# Changes to a minibinder for holo-[acyl-carrier-protein] synthase

The target was bacterial holo-[acyl-carrier-protein] synthase.

Target sequence: MVRGSGIDIVEIKKLDRAVKRWGDVFLKRVYTAKELAYSRSKRHPLQHLAARFAAKEAIFKALGNSPKLNFRDIEIINDVNGRPFCRIKNRKTSIALSLSHTDHYAVASAIL

Starting binder sequence: SEREREVRRQVERIRERLERALSGYDDEEKVRRVISYLLNFAEEALSDGLEFETTLDMAYDLVAFRFPDFDADEAIRQ

In silico complex, binder last:
Amino acid sequence: MVRGSGIDIVEIKKLDRAVKRWGDVFLKRVYTAKELAYSRSKRHPLQHLAARFAAKEAIFKALGNSPKLNFRDIEIINDVNGRPFCRIKNRKTSIALSLSHTDHYAVASAIL
Amino acid sequence: SEREREVRRQVERIRERLERALSGYDDEEKVRRVISYLLNFAEEALSDGLEFETTLDMAYDLVAFRFPDFDADEAIRQ
Repeated sequence: MVRGSGIDIVEIKKLDRAVKRWGDVFLKRVYTAKELAYSRSKRHPLQHLAARFAAKEAIFKALGNSPKLNFRDIEIINDVNGRPFCRIKNRKTSIALSLSHTDHYAVASAIL
Repeated sequence: SEREREVRRQVERIRERLERALSGYDDEEKVRRVISYLLNFAEEALSDGLEFETTLDMAYDLVAFRFPDFDADEAIRQ
């Protein structure tokens, strides 16, 4: 049964500005170490970071009246086949994720 | 504790600033949801010792992700 859904789009240039302004102070408050390592291993790290940000936002929307959660409490992981899924602190809810990006935007959808 | 009370006061100050910054936006549910998770972000940051103005300015950048017309640079400049 679908209990919620969310979609979000992120302008990569806006993320780039935040990263340039705040550096690791910002990155380490928004992303887990695994998310940073995964994105940095890619040819275009900002695209992957933006996709993860969009996913976290989509999940916030899908959860609705969410309990106390921070960005890092929502960890976006790719399996061995590249399929995205998430872990949410203190939750066992299964969430279906889809992510995509261009040079300029990243988009994510989340279905509970 | 005294530190926890100070963080709560700072979080309330950030709430007031974000509510003011977003007062002209029509989508009340979106505004409430975005402010809610930004306050969680702010509370964690302040509890870890990040300065109030840095925390607020980072929150303004995060608002700009959600509200395309929000001018984070102007908000940060005050």

All structures and effects described here were predicted by computation, and none was measured in an experiment.

## Step 1: D57N

Changing D57 to asparagine in binder helix 3 left predicted affinity essentially unchanged. The amide lay against target W22 just as the carboxylate had, suggesting that this contact did not need a negative charge. The starting design remained the parent, the best design so far, on which the next change was made.

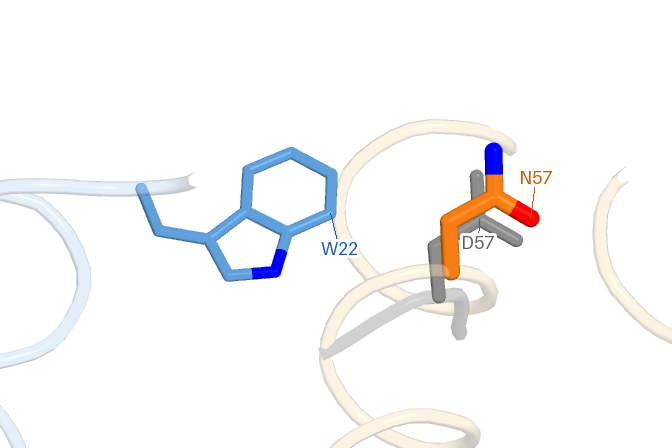
Binder change D57N beside target W22, with the old side chain in gray, the new one in orange and target residues in blue. Throughout, dashed lines are the polar contacts of just the one model drawn; the text follows the consensus of the predictions, so the two can differ.

## Step 2: R33Y

R33Y, in helix 2, ranked about level with the parent and was not kept. Arginine had rested against target K61. Tyrosine preserved that contact and reached target F60, but the added aromatic packing brought no evident advantage.

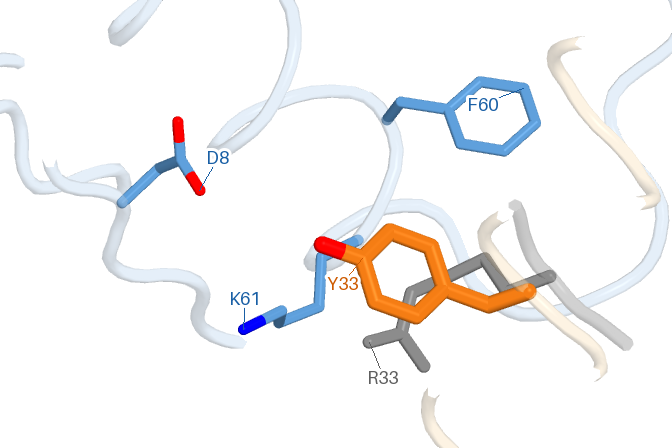
R33Y with target D8, F60 and K61.

## Step 3: L62Y

The helix 3 change L62Y was predicted to destabilize the complex and was discarded. Leucine had packed against the target's aromatic cluster of F26, F53 and F71. Tyrosine lost F26 and formed a hydrogen bond to target E57, while binder Y37 lost its own bond to that glutamate and binder N40 lost its hold on target K68 and L69. The long, polar-tipped ring probably fitted poorly and disturbed its neighbors.

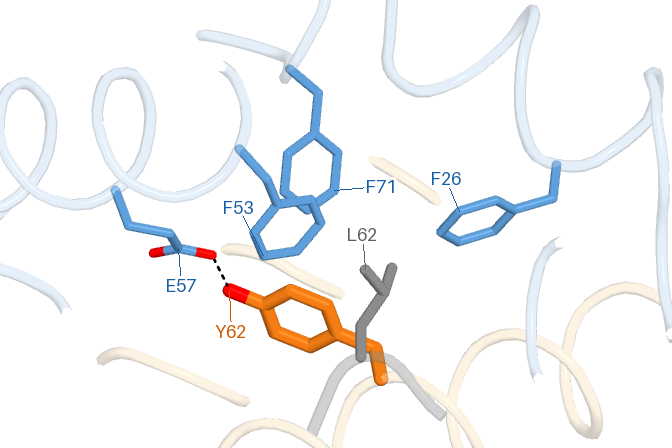
L62Y among target F26, F53, E57 and F71.

## Step 4: E44L

With E44L in helix 2, predicted affinity held steady, and the parent was retained. Leucine maintained the packing on target N70 but could not replace the salt bridge to target R72. That charge pair apparently contributed little on balance.

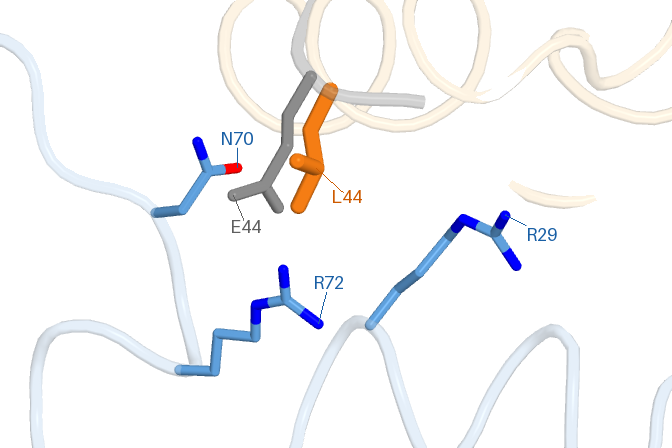
E44L near target R29, N70 and R72.

## Step 5: A64G

A64G, late in helix 3, was expected to have little effect on affinity and was set aside. Both residues made a hydrogen bond to target K14 through the binder backbone, which plausibly explains why the methyl group was dispensable.

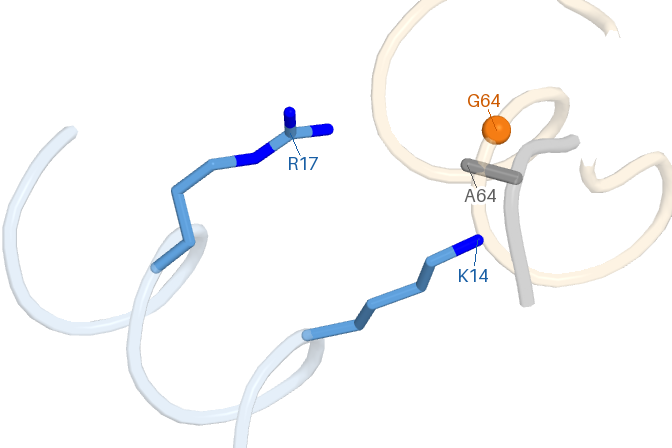
A64G beside target K14 and R17.

## Step 6: N40S

Replacing N40 of helix 2 with serine did not appreciably alter the ranking, so asparagine stayed. It had packed on target K68 and L69 and formed hydrogen bonds with L69 and N70, whereas the shorter serine only grazed N70. Binder F65 gained a contact with target V10, but the contacts did not clearly explain why so much could be lost without penalty.

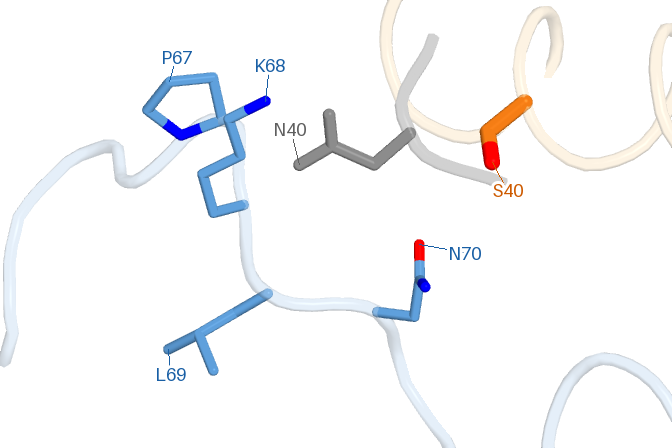
N40S along the target loop of P67, K68, L69 and N70.

## Step 7: R33H

Predicted affinity was about the same after R33H, which was not carried forward. Histidine kept the helix 2 contact with target K61, added packing on F60 and made a hydrogen bond to target N65. As with tyrosine, extra contacts here did not translate into a better design.

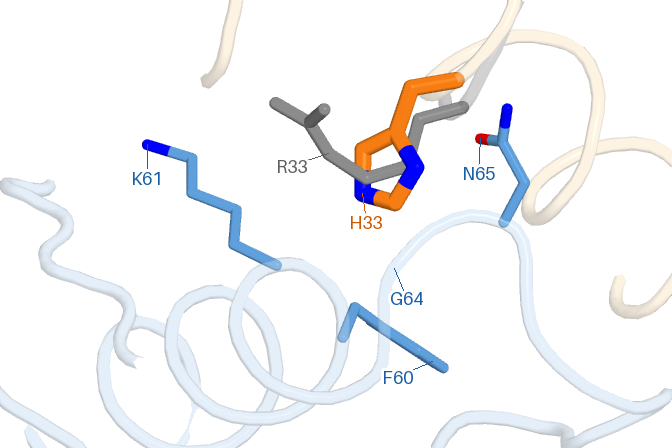
R33H with target F60, K61, G64 and N65.

## Step 8: E43L

The helix 2 change E43L was predicted neither to stabilize nor to destabilize the complex, and it was dropped. Glutamate had formed a salt bridge with target K68, which leucine scarcely reached. Charge pairs on a protein surface compete with water, and this one may have offered little net benefit.

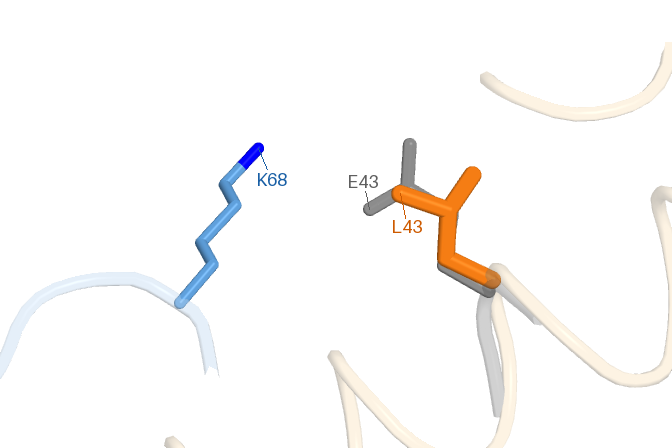
E43L opposite target K68.

## Step 9: R33W

R33W also ranked alongside the parent, which stayed in place. Where arginine had packed only on target K61, the broad indole extended across E57, F60 and K61. The similar outcomes for rings of different sizes suggested that binder position 33 was permissive.

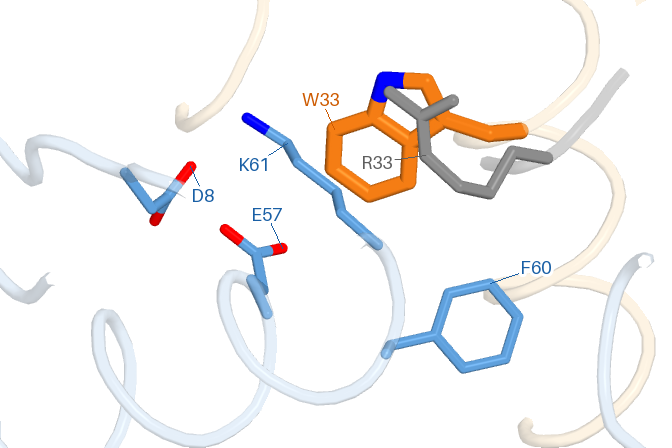
R33W with target D8, E57, F60 and K61.

## Step 10: L62A

Predicted affinity decreased with L62A, and the change was rejected. Alanine made no lasting contact with the target, giving up leucine's packing on F26, F53 and F71. Binder F41 also lost target F71, and binder N40 and E43 lost target K68. Together with the tyrosine result, this suggested that the site needed a nonpolar side chain of intermediate size.

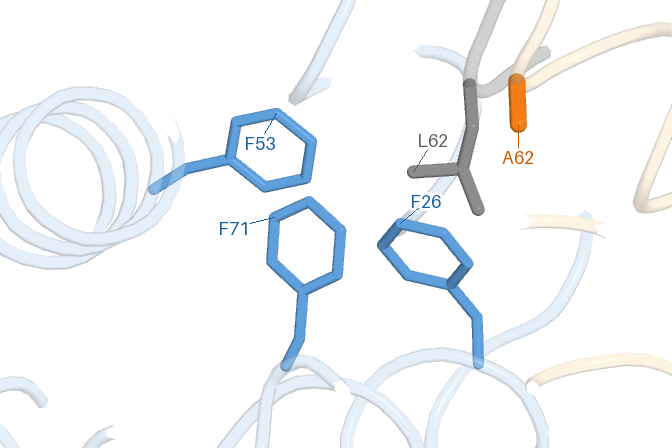
L62A facing target F26, F53 and F71.

## Step 11: P68D

P68D, in the loop after helix 3, made no clear difference to predicted affinity and was not adopted. Proline's backbone hydrogen bond to target K14 gave way to a salt bridge with the same lysine. The aspartate also sat close to target E11, so repulsion may have offset the attraction.

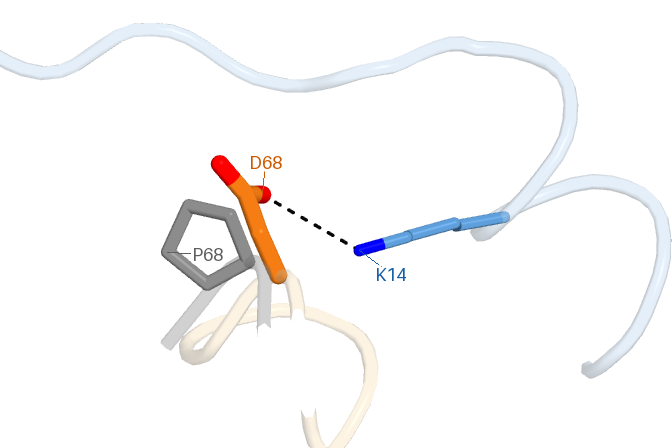
P68D beside target K14.

## Step 12: R66E

The charge reversal R66E in helix 3 was expected to enhance affinity, and this design became the new parent. Arginine had formed salt bridges with target D8 and E57 but lay close to the positive target K61. Glutamate inverted the pattern, pairing with K61 while sitting near both acidic residues and still packing on E57. Binder F65 also gained target V10.

Relief of the repulsion with K61 may have helped, as may a more negative binder facing a target surface rich in lysine and arginine. The local contacts alone did not account for the gain, since the lost salt bridges would have suggested the opposite outcome.

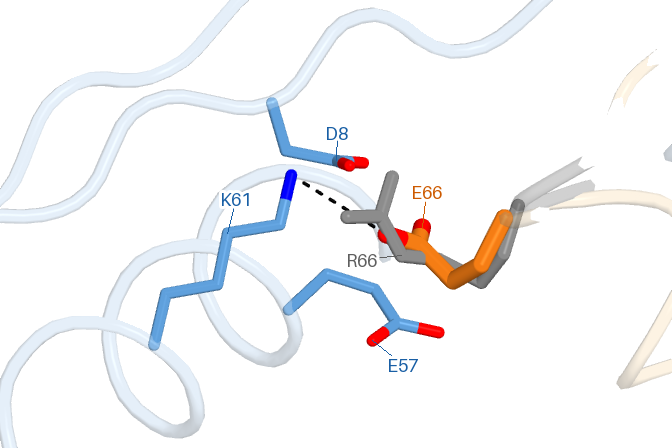
R66E among target D8, E57 and K61.

## Step 13: R8Q

R8Q, in helix 1, ranked about the same as the new parent and was left out. Neither residue had a persistent contact with the target, and removing a positive charge away from the interface seemed to matter little.

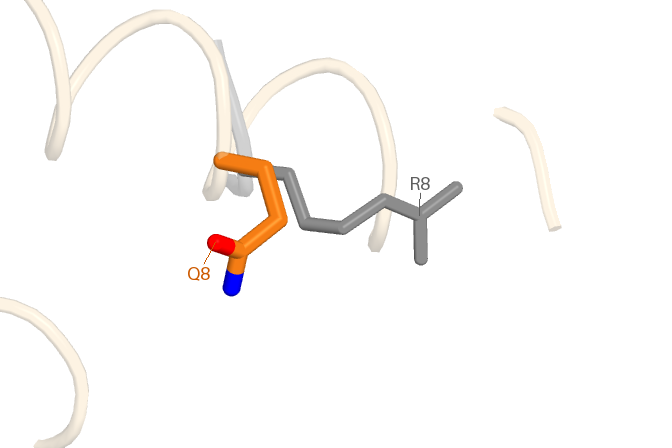
R8Q, with no target residue near enough to be drawn.

## Step 14: M58A

M58A, in helix 3, was predicted to destabilize the complex severely and was rejected. Methionine had spread across target W22, V25 and F26, but alanine reached only W22. Binder F41 and L62 both lost their packing on target F71, and binder E44 lost the salt bridge it made with target R29 in this parent. Removing the side chain probably left a gap that loosened the surrounding hydrophobic interface.

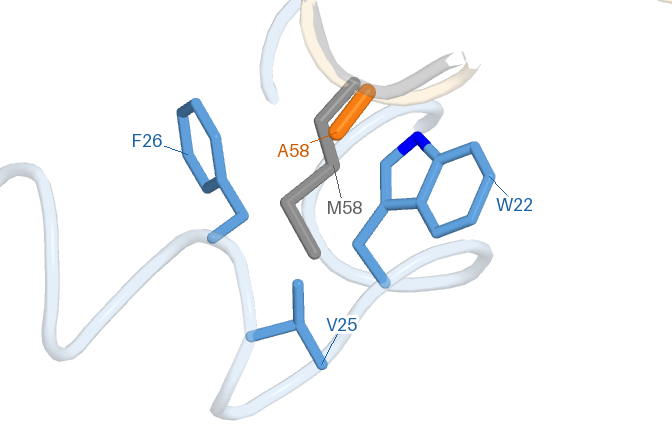
M58A facing target W22, V25 and F26.

## Step 15: M58I

M58I left predicted affinity roughly where it was, and methionine was retained. Like alanine, isoleucine packed only on target W22, and the salt bridge from binder E44 to target R29 disappeared. This time, however, binder F41 and L62 stayed against target F71. The comparison suggested that hydrophobic bulk supporting the neighboring residues mattered more than direct contact with target V25 and F26.

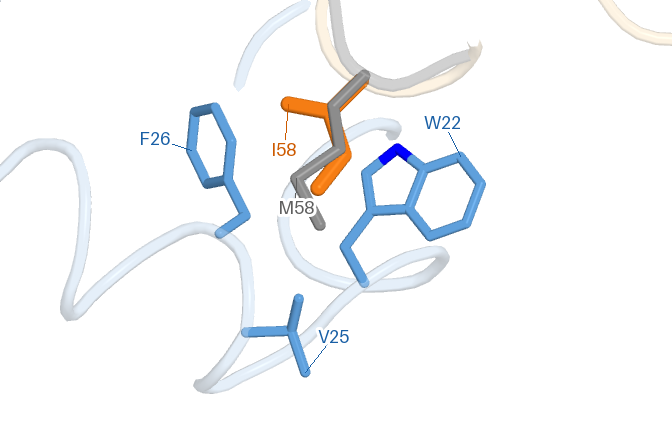
M58I facing target W22, V25 and F26.

## Step 16: D73W

The helix 4 change D73W was expected to reduce affinity and was discarded. Aspartate had formed a salt bridge with target R21, whereas tryptophan found no stable contact. The likely cost was the loss of an acidic partner for that arginine, although the bulk of the ring may also have contributed.

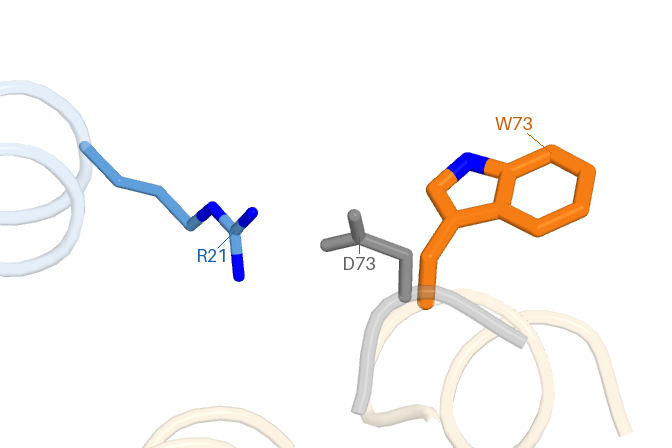
D73W near target R21.

## Step 17: D57E

Lengthening binder D57 to glutamate had no notable effect on the ranking, and the parent stood. The helix 3 side chain still rested on target W22, while elsewhere binder N40 gained a hydrogen bond to the backbone of target P67. As with asparagine, the tryptophan contact appeared tolerant of modest differences.

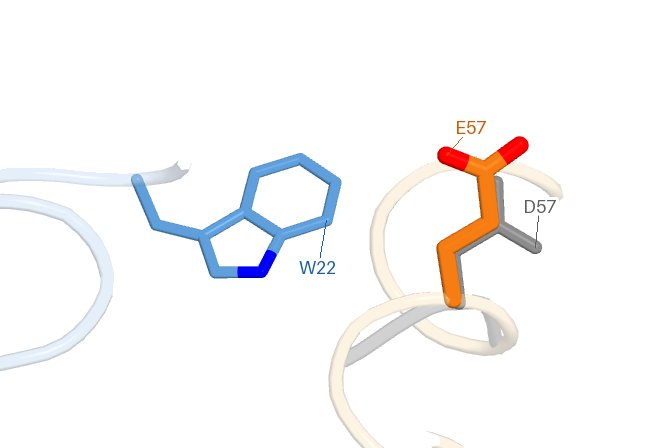
Binder D57E beside target W22.

## Step 18: E43H

Predicted affinity barely moved with E43H, which was not kept. Histidine gave up the salt bridge from helix 2 to target K68 and made no consistent contact in its place. This agreed with the leucine result that the charge pair was dispensable.

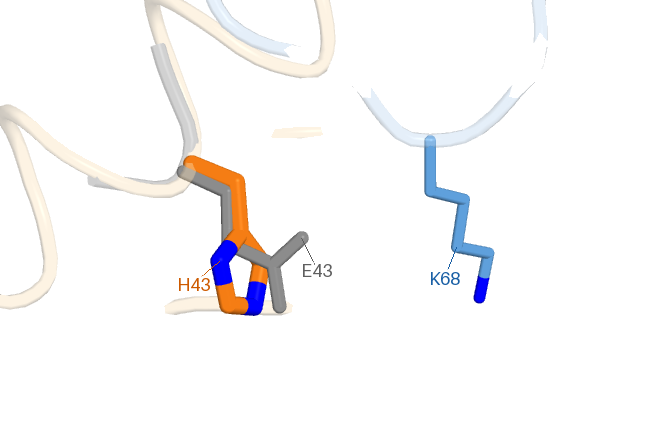
E43H opposite target K68.

## Step 19: L62I

Predicted affinity increased with L62I, and the change was carried forward. Isoleucine kept leucine's packing on target F26 and F71 but no longer touched F53. Nearby, binder D61 and F65 gained packing on target A18, and binder N40 formed a hydrogen bond to the backbone of target P67. Binder F65 lost target V10, and binder E66 lost its salt bridge to target K61.

Isoleucine has the same volume as leucine but branches closer to the backbone. It may have let helix 3 settle more snugly while still filling the site, without the gap expected from alanine or the crowding expected from tyrosine.

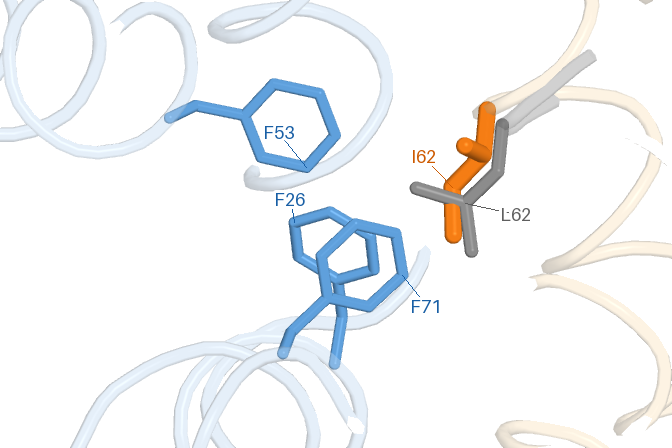
L62I against target F26, F53 and F71.

## The final design

The best design combined R66E and L62I. It ranked far better than the starting binder, and its interface was predicted with confidence.

Final binder sequence: SEREREVRRQVERIRERLERALSGYDDEEKVRRVISYLLNFAEEALSDGLEFETTLDMAYDIVAFEFPDFDADEAIRQ

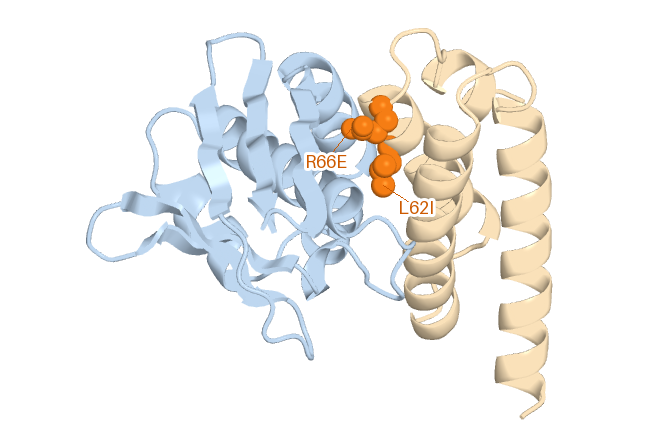
The final complex, with the target in pale blue, the binder in pale orange and the side chains that differ from the start as orange spheres.

## What this target wants from a binder

The predictions favored, above all, well-fitted hydrophobic packing on target W22, F26, F53 and F71. Binder position 58 needed a substantial nonpolar side chain, with methionine and isoleucine both serving. Position 62 did best with isoleucine, followed by leucine. Alanine at either position and tyrosine at 62 were the choices to avoid. Binder Y37, F41 and F65 completed this packing in the models, although they were never varied.

Among charged positions, the predictions favored keeping binder D73, which paired with target R17 and R21 in the final model, over replacing it with tryptophan. Binder D61 also paired with R21 but was not tested. At position 66, glutamate was preferred to arginine, even though it lay near target D8 and E57 and its salt bridge to target K61 did not persist.

Binder positions 33, 40, 43, 44, 57, 64 and 68 tolerated the changes tried, as did position 8 away from the interface. Contacts could be added or lost around them with little predicted effect, so the computed preference was for a close fit at positions 58 and 62, supported by acidic side chains at 66 and 73.